Antibody Fv variants against a Comamonadaceae acylphosphatase

The most distinctive residue at this site is an isoleucine on one of the target's helices, where side chains from the starting antibody's CDR-H1 and CDR-H3 loops meet. The target is an acylphosphatase from Comamonadaceae, and the binder is an antibody Fv. All structures here are computed, and so is every verdict on whether a mutation strengthens binding, weakens it or leaves it alone; nothing is measured.

Target sequence: MDQRDETALQTRLVRVRGRVQGVGYRYACVQQARALGITGWVRNRADDSVEAMLQGNPIQLASMCQWMEHDVPAARVERIDVDEVRPPPPRLDRFEQRPSE

Starting Fv: VH: EVQLVQSGAEVKKPGASVKVSCKASGYQFKAPWIHWVRQAPGQGLEWIGGILPVMGTTKYRQKFQGRVTMTADTSTSTVYMELSSLRSEDTAVYYCARPHLDVKSLRITNAFAVWGQGTLVTVSS VL: DVQVTQSPSSLSASVGDRVTITCRSSQSLLSRLGYDLLSWYLHKPGKAPQLLIYEASSRASGVPDRFSGSGSGTDFTLTISSLQPEDFATYYCMQYYKVPFTFGQGTKVEIK

Structure prediction before any mutation:
């Protein structure tokens, strides 16, 4: 049973843990997300994690999450948590860094 | 419908190069990896490498490092695999393949769900 | 490199038989997210390989119920519960836990 349209826009909140702050992680996320056509934001959290909100279609989001876990230079990801955001927030018009919280 | 369509069969001499194309349709080309797998006559399947088209990032099996080059042209949704310094043992059918998108979990897994039809490359003197 | 080894290399069977093929990995294929990163393929001469099973036990779209995958960690099994005429082929497992991705040597299932 097909529960999701592969072209439907979705929003995911991602939390990445490990050696992920101070290694250029957020900058790399901005470049990758923009190239994929993803909108949203990325920020550092006080508990040393990186948090991102990603808006895009399923294959864009799946590609971004796979890349964030495995392919960010200089990072060592130990855990990634991905949650669907419902109801979805309004679609942003770009992907950018936000202040640390 | 997701499809991968490859260029036609090639006959090459030892020492030459071959460039096989794989044209993708039916999905957002830049987002998933495209992988290459070959099968020599009487042999099993062998992974060669892959390319992530959005940034042109590549990963190659060590035995092909220095002889293989993969590129992507996002304007035509096409990836290319070029293998140089061909030897008779490079005779094989070459396949491109795309990973599975699990629609329930919305993850890309590197299980190869969509395959091109294959391109026979024959290397003979 | 992660090695995967299939058993048997070949077998003869009749339509209706239960067929079991094993794949053993040189290291655990269980990811941090709890998925076993092993897939199974069917391959016939002149055709592209066909994905049967991903993540050790998940059936790919359009694959009949008679195909099932099981196992975790290092030991995996593909089972065909009642072999059909179209199932005579060579079967491969592949690990995708880490690059380079590696296939088993194949198991040829032949008609008896």
């Amino acid at each position: 049973m097909d529960q999701r349209d592969e072209t439907a826009l979705q929003t995911r909140l991602v939390r990445v843990r490990g050696r992920v702050q101070g290694v250029g992680y957020r900058y790399a996320c901005v470049q990758q997300a923009r190239a994929l056509g993803i909108t949203g934001w990325v920020r550092n959290r006080a508990d040393d994690s990186v948090e991102a909100m990603l808006q895009g279609n399923p294959i864009q989001l799946a590609s971004m999450c796979q890349w964030m876990e495995h392919d960010v230079p200089a990072a060592r990801v130990e855990r990634i948590d991905v949650d669907e955001v419902r109801p979805p927030p309004p679609r942003l018009d770009r992907f950018e860094q936000r202040p640390s919280e | 419908e997701v499809q991968l369509v490859q260029s036609g069969a090639e006959v090459k001499k030892p020492g030459a190069s071959v460039k096989v194309s794989c044209k993708a349709s039916g999905y957002q080309f830049k987002a998933p990896w495209i992988h290459w797998v070959r099968q020599a006559p009487g042999q099993g399947l062998e992974w060669i490498g892959g390319i992530l088209p959005v940034m042109g990032t590549t990963k190659y099996r060590q035995k092909f490092q220095g002889r293989v080059t993969m590129t992507a042209d996002t304007s035509t949704s096409t990836v290319y695999m070029e293998l140089s310094s061909l030897r008779s043992e490079d005779t094989a059918v070459y396949y491109c393949a795309r990973p599975h998108l699990d629609v329930k979990s919305l993850r890309i897994t590197n299980a190869f769900a969509v395959w091109g039809q294959g391109t026979l490359v024959t290397v003979s003197s | 490199d992660v090695q995967v080894t299939q058993s048997p290399s070949s077998l003869s069977a009749s339509v209706g038989d239960r067929v079991t093929i094993t794949c053993r990995s040189s290291q655990s294929l269980l990811s941090r997210l709890g998925y076993d990163l092993l897939s199974w393929y069917l391959h016939k001469p002149g055709k592209a390989p066909q994905l049967l099973i991903y993540e050790a036990s998940s059936r790919a779209s359009g694959v009949p119920d008679r195909f099932s995958g099981s196992g975790s960690g290092t030991d995996f099994t593909l089972t065909i519960s009642s072999l059909q005429p179209e199932d005579f082929a060579t079967y491969y497992c592949m690990q995708y836990y880490k690059v380079p991705f590696t296939f088993g040597q194949g198991t040829k299932v032949e008609i008896k």

Binder residues carry HC (heavy chain) or LC (light chain), and residues with no prefix belong to the target. Numbering is sequential along each chain and follows no antibody scheme. Each variant is made from, and compared with, the best design so far.

1. HC p.Arg107Trp replaces a CDR-H3 arginine that only grazes the target's Ala62. The variant scores below the starting design. It has no reliable modelled pose, so the tryptophan's contacts are unknown. A rigid indole may fit this loop less well than a flexible, charged side chain, but the arginine's faint contact does not explain the result.

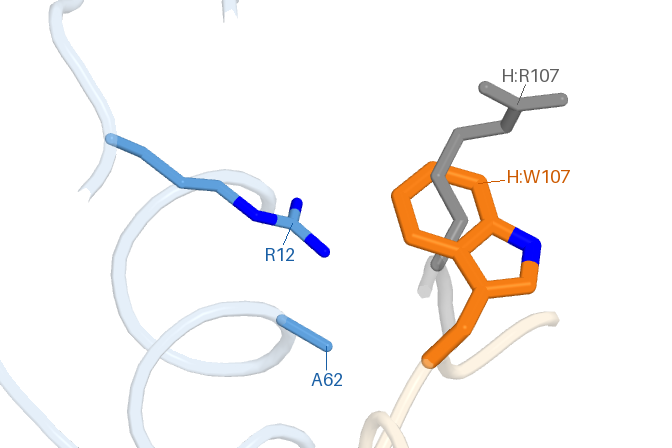
HC p.Arg107Trp overlaid on the earlier design's pose, with the old side chain in gray, the new one in orange, and target Arg12 and Ala62 in blue. Throughout, dashed lines are the polar contacts of just the one model drawn; the discussion ignores those that don't recur across predictions.

2. Next door, HC p.Leu106Gln changes a leucine that packs against Arg12 and Pro58 and makes a backbone hydrogen bond to Arg12. This scores below the start, and the complex cannot be modelled with confidence. Glutamine keeps the same backbone atoms, so the likelier cost is a polar amide where hydrocarbon lay against the proline ring.

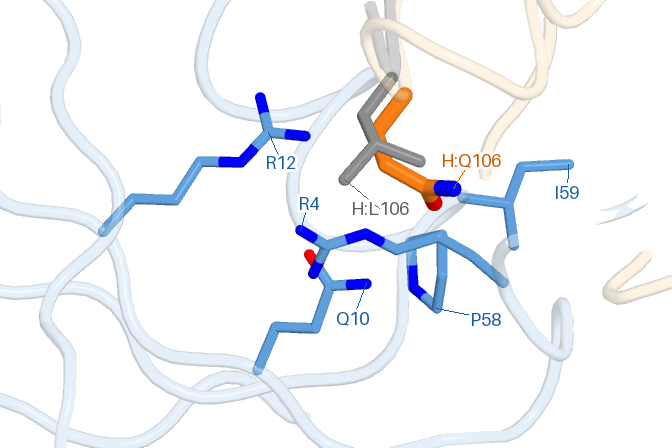
HC p.Leu106Gln overlaid on the earlier pose, with target Arg4, Gln10, Arg12, Pro58 and Ile59.

3. HC p.Leu52Thr and HC p.Met55Glu come together in CDR-H2, where the leucine brushes Gln32 and Trp67 and the methionine brushes Gln32 and Ala35. The pair scores below the starting design. No dependable pose emerges. Making both side chains more polar may weaken a loosely packed nonpolar edge, though neither mutation can be blamed alone.

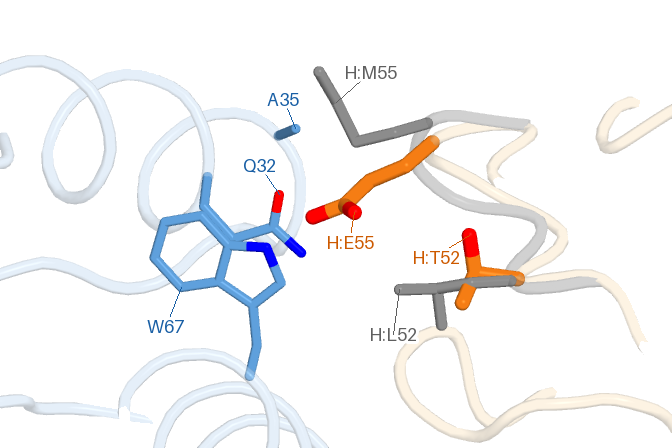
HC p.Leu52Thr and HC p.Met55Glu placed on the earlier pose, beside target Gln32, Ala35 and Trp67.

4. HC p.Met55Tyr changes only that methionine, with its light contact to Gln32 and Ala35. The result scores below the start, and the tyrosine's placement is uncertain. Methionine can bend to follow a helix surface, while a broad, stiff ring may not find room.

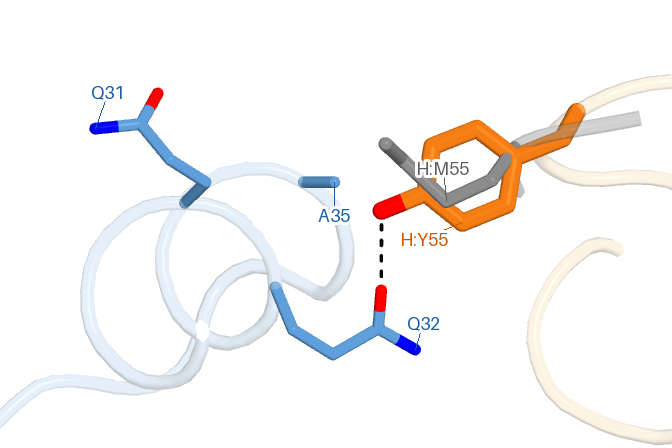
HC p.Met55Tyr with target Gln31, Gln32 and Ala35.

5. In CDR-H3, HC p.Leu101Asn replaces a leucine that rests on Ile59. It scores below the starting design and yields no trustworthy pose. Asparagine is fairly close to leucine in shape, which suggests a polarity problem: an isoleucine side chain offers an amide no hydrogen bonds in return for the water it sheds.

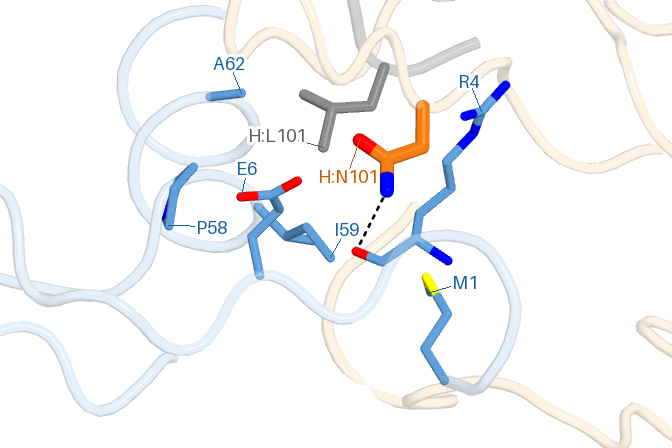
HC p.Leu101Asn with target residues including Glu6, Pro58, Ile59 and Ala62.

6. HC p.Ala31Asn enlarges a CDR-H1 alanine that sits against Ile59 and makes a backbone hydrogen bond to Ser63. The variant scores below the start. Its contacts cannot be assigned reliably, but with the backbone this close to the helix, there may be space for little more than a methyl group.

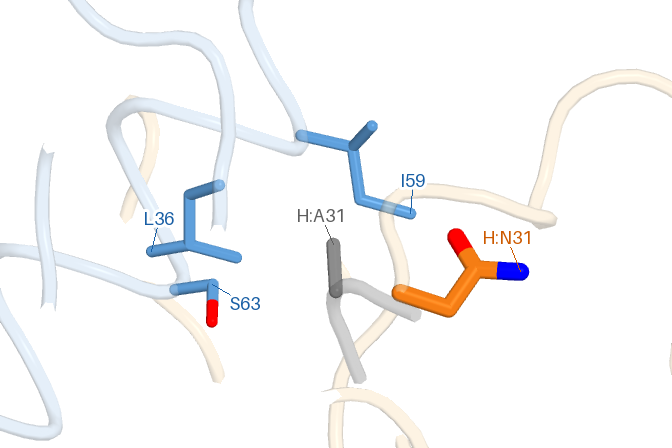
HC p.Ala31Asn superimposed on the earlier pose, with target Leu36, Ile59 and Ser63.

7. HC p.Val54Met alters the CDR-H2 valine lying against Ala35 and Leu36. This one scores below the starting design, with no well-defined arrangement on the target. Both side chains are nonpolar, so shape is the likely issue: compact, branched valine may suit the patch better than a longer, mobile chain.

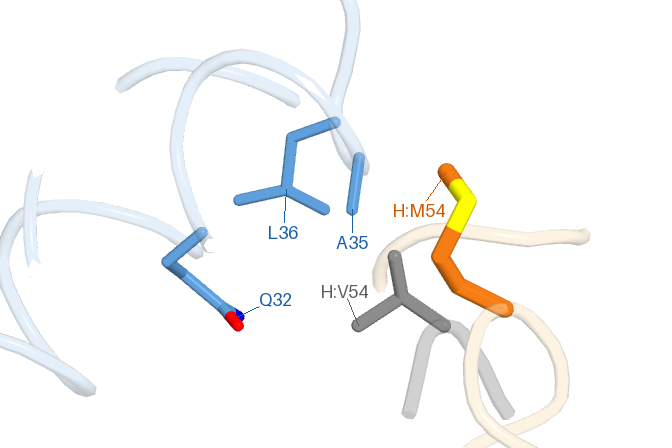
HC p.Val54Met beside target Gln32, Ala35 and Leu36.

8. HC p.Leu101Trp returns to the CDR-H3 leucine on Ile59. It scores below the start, which remains the best design so far. The modelled pose is too uncertain to read. Taken with the asparagine variant, this suggests that the position needs both nonpolar character and moderate size.

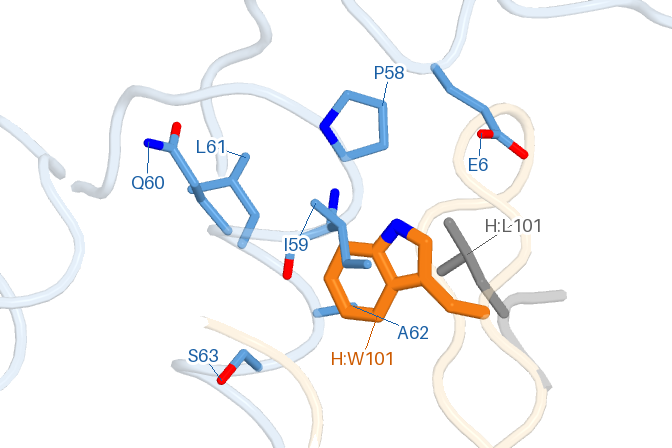
HC p.Leu101Trp overlaid on the earlier pose, with target Glu6 and the stretch from Pro58 to Ser63.

9. LC p.Arg32Val replaces a CDR-L1 arginine that lies against Glu78. The variant scores above the start, and the mutation is carried forward. The valine packs against both Glu69 and Glu78. Elsewhere, HC Met55 settles onto Ala35, while HC Val103 loses its packing with Glu6 and HC Leu106 its packing with Arg12. Arginine looks like a natural partner for glutamates, but it makes no modelled salt bridge here, and a short branched residue may fit their hydrocarbon stems more neatly.

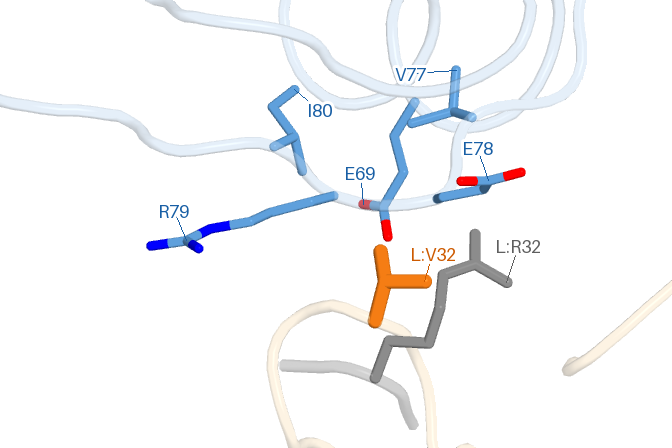
LC p.Arg32Val with target Glu69, Val77, Glu78, Arg79 and Ile80.

10. LC p.Leu33Ser changes the neighbouring leucine, which at this stage contacts Glu69 and Ile80. It scores above the best design so far and is kept. Serine gives up that packing and forms a hydrogen bond to Glu69. A small hydroxyl donor probably suits the carboxylate better than a greasy side chain that shields it from water.

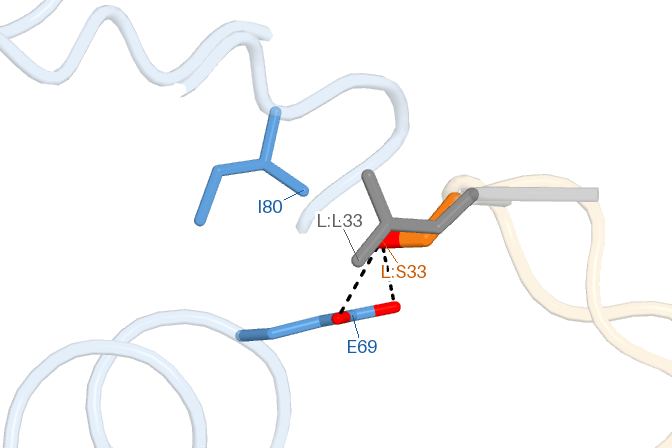
LC p.Leu33Ser with target Glu69 and Ile80.

11. HC p.Ala31Arg is combined with HC p.Leu106Met. Beforehand, the alanine makes its backbone hydrogen bond to Ser63, and the leucine now lies against Arg4 and Pro58. The combination scores far below the best design so far and gives no credible pose. Crowding by the arginine would agree with the asparagine result at HC position 31, but the methionine's share cannot be separated out.

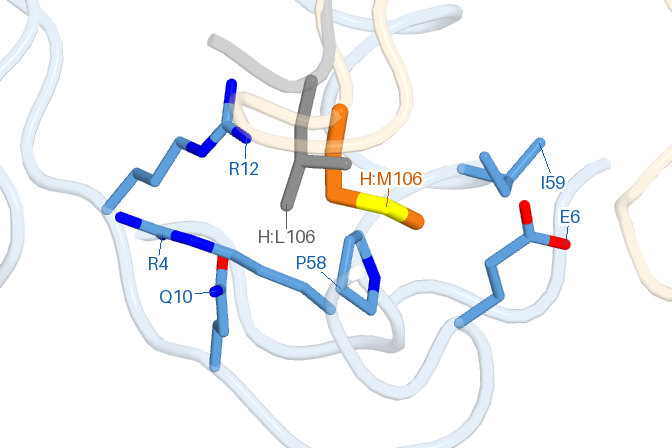
HC p.Leu106Met placed on the earlier pose, with target Arg4, Glu6, Gln10, Arg12, Pro58 and Ile59.

12. HC p.Val54Lys puts lysine in place of the valine on Ala35 and Leu36. This scores far below the best design so far. Where the lysine would sit is unresolved. Like methionine, it is longer than valine, and it also brings a charge that is probably costly to bury against a nonpolar patch.

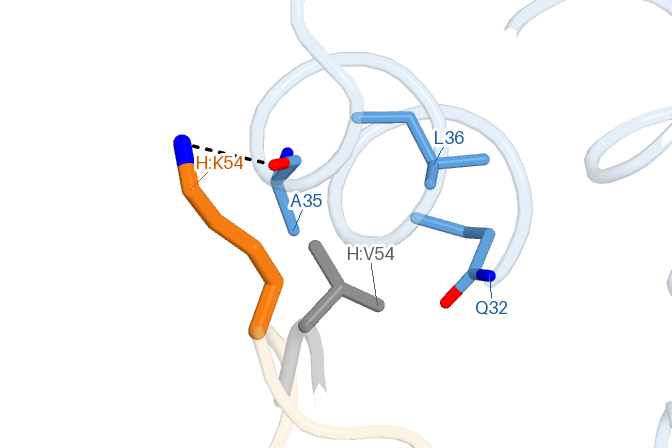
HC p.Val54Lys near target Gln32, Ala35 and Leu36.

13. HC p.Leu106Trp swaps the CDR-H3 leucine on Arg4 and Pro58 for tryptophan. The variant scores far above the best design so far and takes its place. The tryptophan spreads across Arg4, Asp5, Glu6, Pro58 and Ile59, and makes a backbone hydrogen bond to Arg12. Its broad ring seems to bridge the target's N-terminal loop and the start of the helix, covering surface that leucine or glutamine is too small to span.

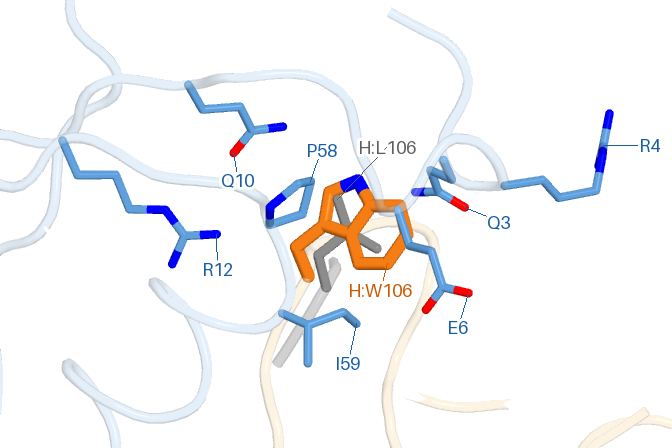
HC p.Leu106Trp with target residues including Arg4, Glu6, Arg12, Pro58 and Ile59.

14. HC p.Pro32Phe in CDR-H1 comes with HC p.Thr109Val in CDR-H3. By now the proline has no consistent target contact, and the threonine only skims Gln66. Together they score above the best design so far, and both are kept. The phenylalanine packs against Ile59, while the valine makes no lasting contact. HC Lys30 loses its hydrogen bond to the Ala35 backbone, and HC Ile108 its packing with Gln66. Extra nonpolar cover for Ile59 is a plausible explanation, although neither mutation is tested alone.

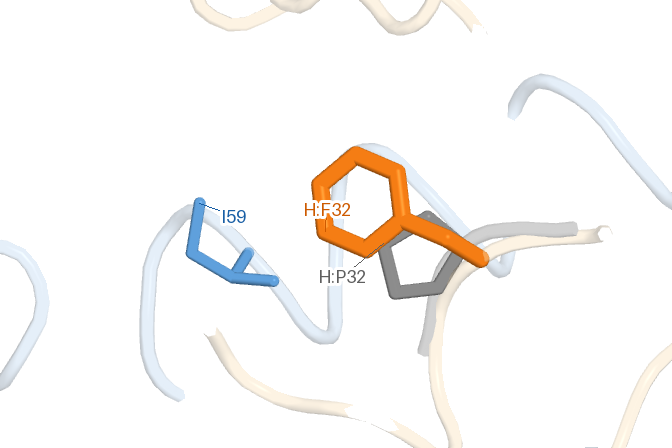
HC p.Pro32Phe with target Ile59.

15. HC p.Phe32Met and HC p.Ile108Leu change the phenylalanine on Ile59 and a CDR-H3 isoleucine on Ala62 and Ser63. This pair scores below the best design so far and is dropped. The leucine keeps the isoleucine's contacts and adds packing and a backbone hydrogen bond with Gln66, but the methionine finds no stable partner. HC Trp33 also loses a hydrogen bond to Asp71, and LC Val32 its packing with Val77. The losses may outweigh the gain at Gln66, though the two mutations cannot be judged separately.

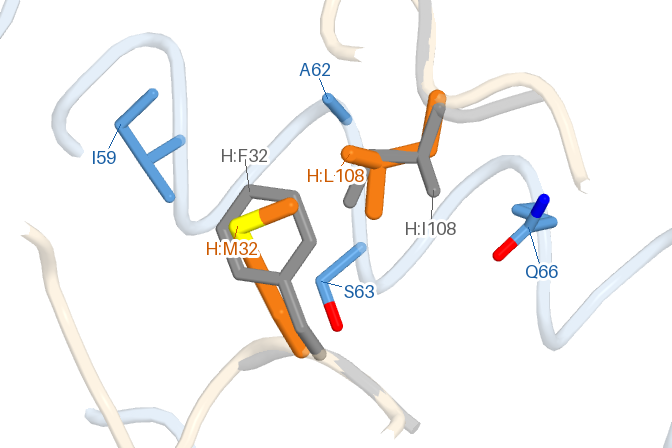
HC p.Phe32Met and HC p.Ile108Leu with target Ile59, Ala62, Ser63 and Gln66.

16. LC p.Ser31Lys replaces a CDR-L1 serine in marginal contact with Glu69. The variant scores about level with the best design so far and is not carried forward. The lysine only brushes Glu69, His70 and Val77. HC Lys59 gains a hydrogen bond to the His70 backbone and HC Ile108 regains its packing with Gln66. Against that, HC Gln28 loses a hydrogen bond to Asn57, and LC Val32 its packing with Glu69 and Val77. The added charge forms no salt bridge, and the other shifts may roughly cancel.

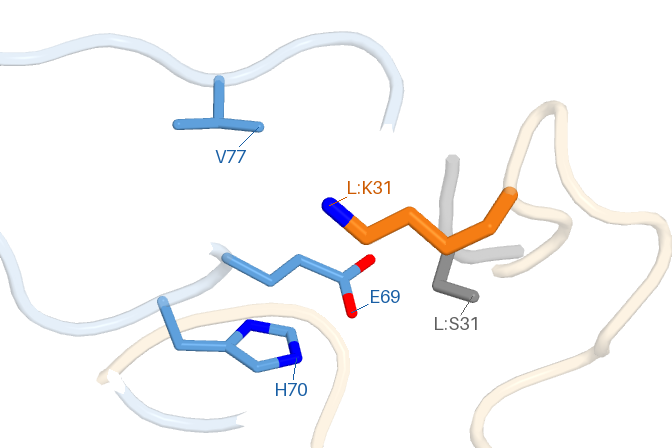
LC p.Ser31Lys with target Glu69, His70 and Val77.

The best design overall is variant 14, which scores far above the start and has a confidently predicted interface. It carries HC p.Pro32Phe, HC p.Leu106Trp, HC p.Thr109Val, LC p.Arg32Val and LC p.Leu33Ser.

Final Fv: VH: EVQLVQSGAEVKKPGASVKVSCKASGYQFKAFWIHWVRQAPGQGLEWIGGILPVMGTTKYRQKFQGRVTMTADTSTSTVYMELSSLRSEDTAVYYCARPHLDVKSWRIVNAFAVWGQGTLVTVSS VL: DVQVTQSPSSLSASVGDRVTITCRSSQSLLSVSGYDLLSWYLHKPGKAPQLLIYEASSRASGVPDRFSGSGSGTDFTLTISSLQPEDFATYYCMQYYKVPFTFGQGTKVEIK

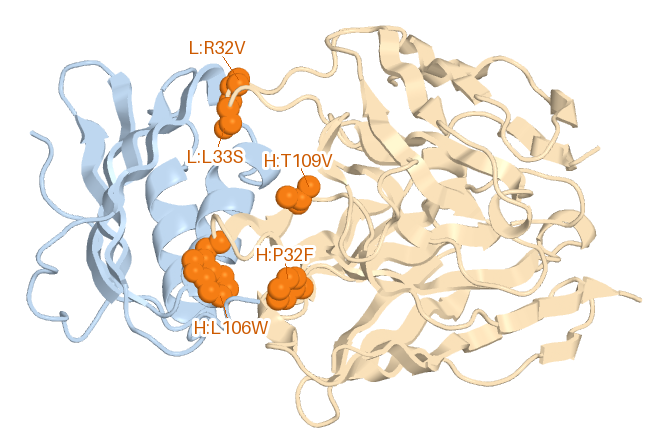
The whole final complex, with the target in pale blue, the binder in pale orange, and side chains that differ from the start as orange spheres.

For this target, the predictions favor close packing around Ile59, supplied by HC Gln28, HC Phe32, HC Leu101 and HC Trp106. The clearest preference is for tryptophan at HC 106, which also reaches Pro58 and the N-terminal loop. HC 101 does best with a medium-sized aliphatic residue. An aromatic ring at HC 32 looks useful, though that evidence comes only from paired mutations. Nearby, the models favor a small residue at HC 31, compact valine at HC 54 against Ala35 and Leu36, and flexible methionine at HC 55.

Further along the helix, HC Ile108 covers Ala62 and Ser63, and then the modelled interface turns polar. HC Asn110 hydrogen-bonds to Gln66, while Asp71 takes a hydrogen bond from HC Trp33 and a salt bridge from HC Lys59; none of these polar partners is varied here. Around Glu69 and Glu78, the predictions favor small neutral residues: valine at LC 32 for packing and serine at LC 33 for a hydrogen bond.

The same predictions argue against polar or charged replacements at HC 54, HC 101 and HC 106, and against extra bulk at HC 31, HC 54, HC 55, HC 101 and HC 107. They also show no advantage for a positive charge at LC 31 or LC 32, despite the glutamates close by.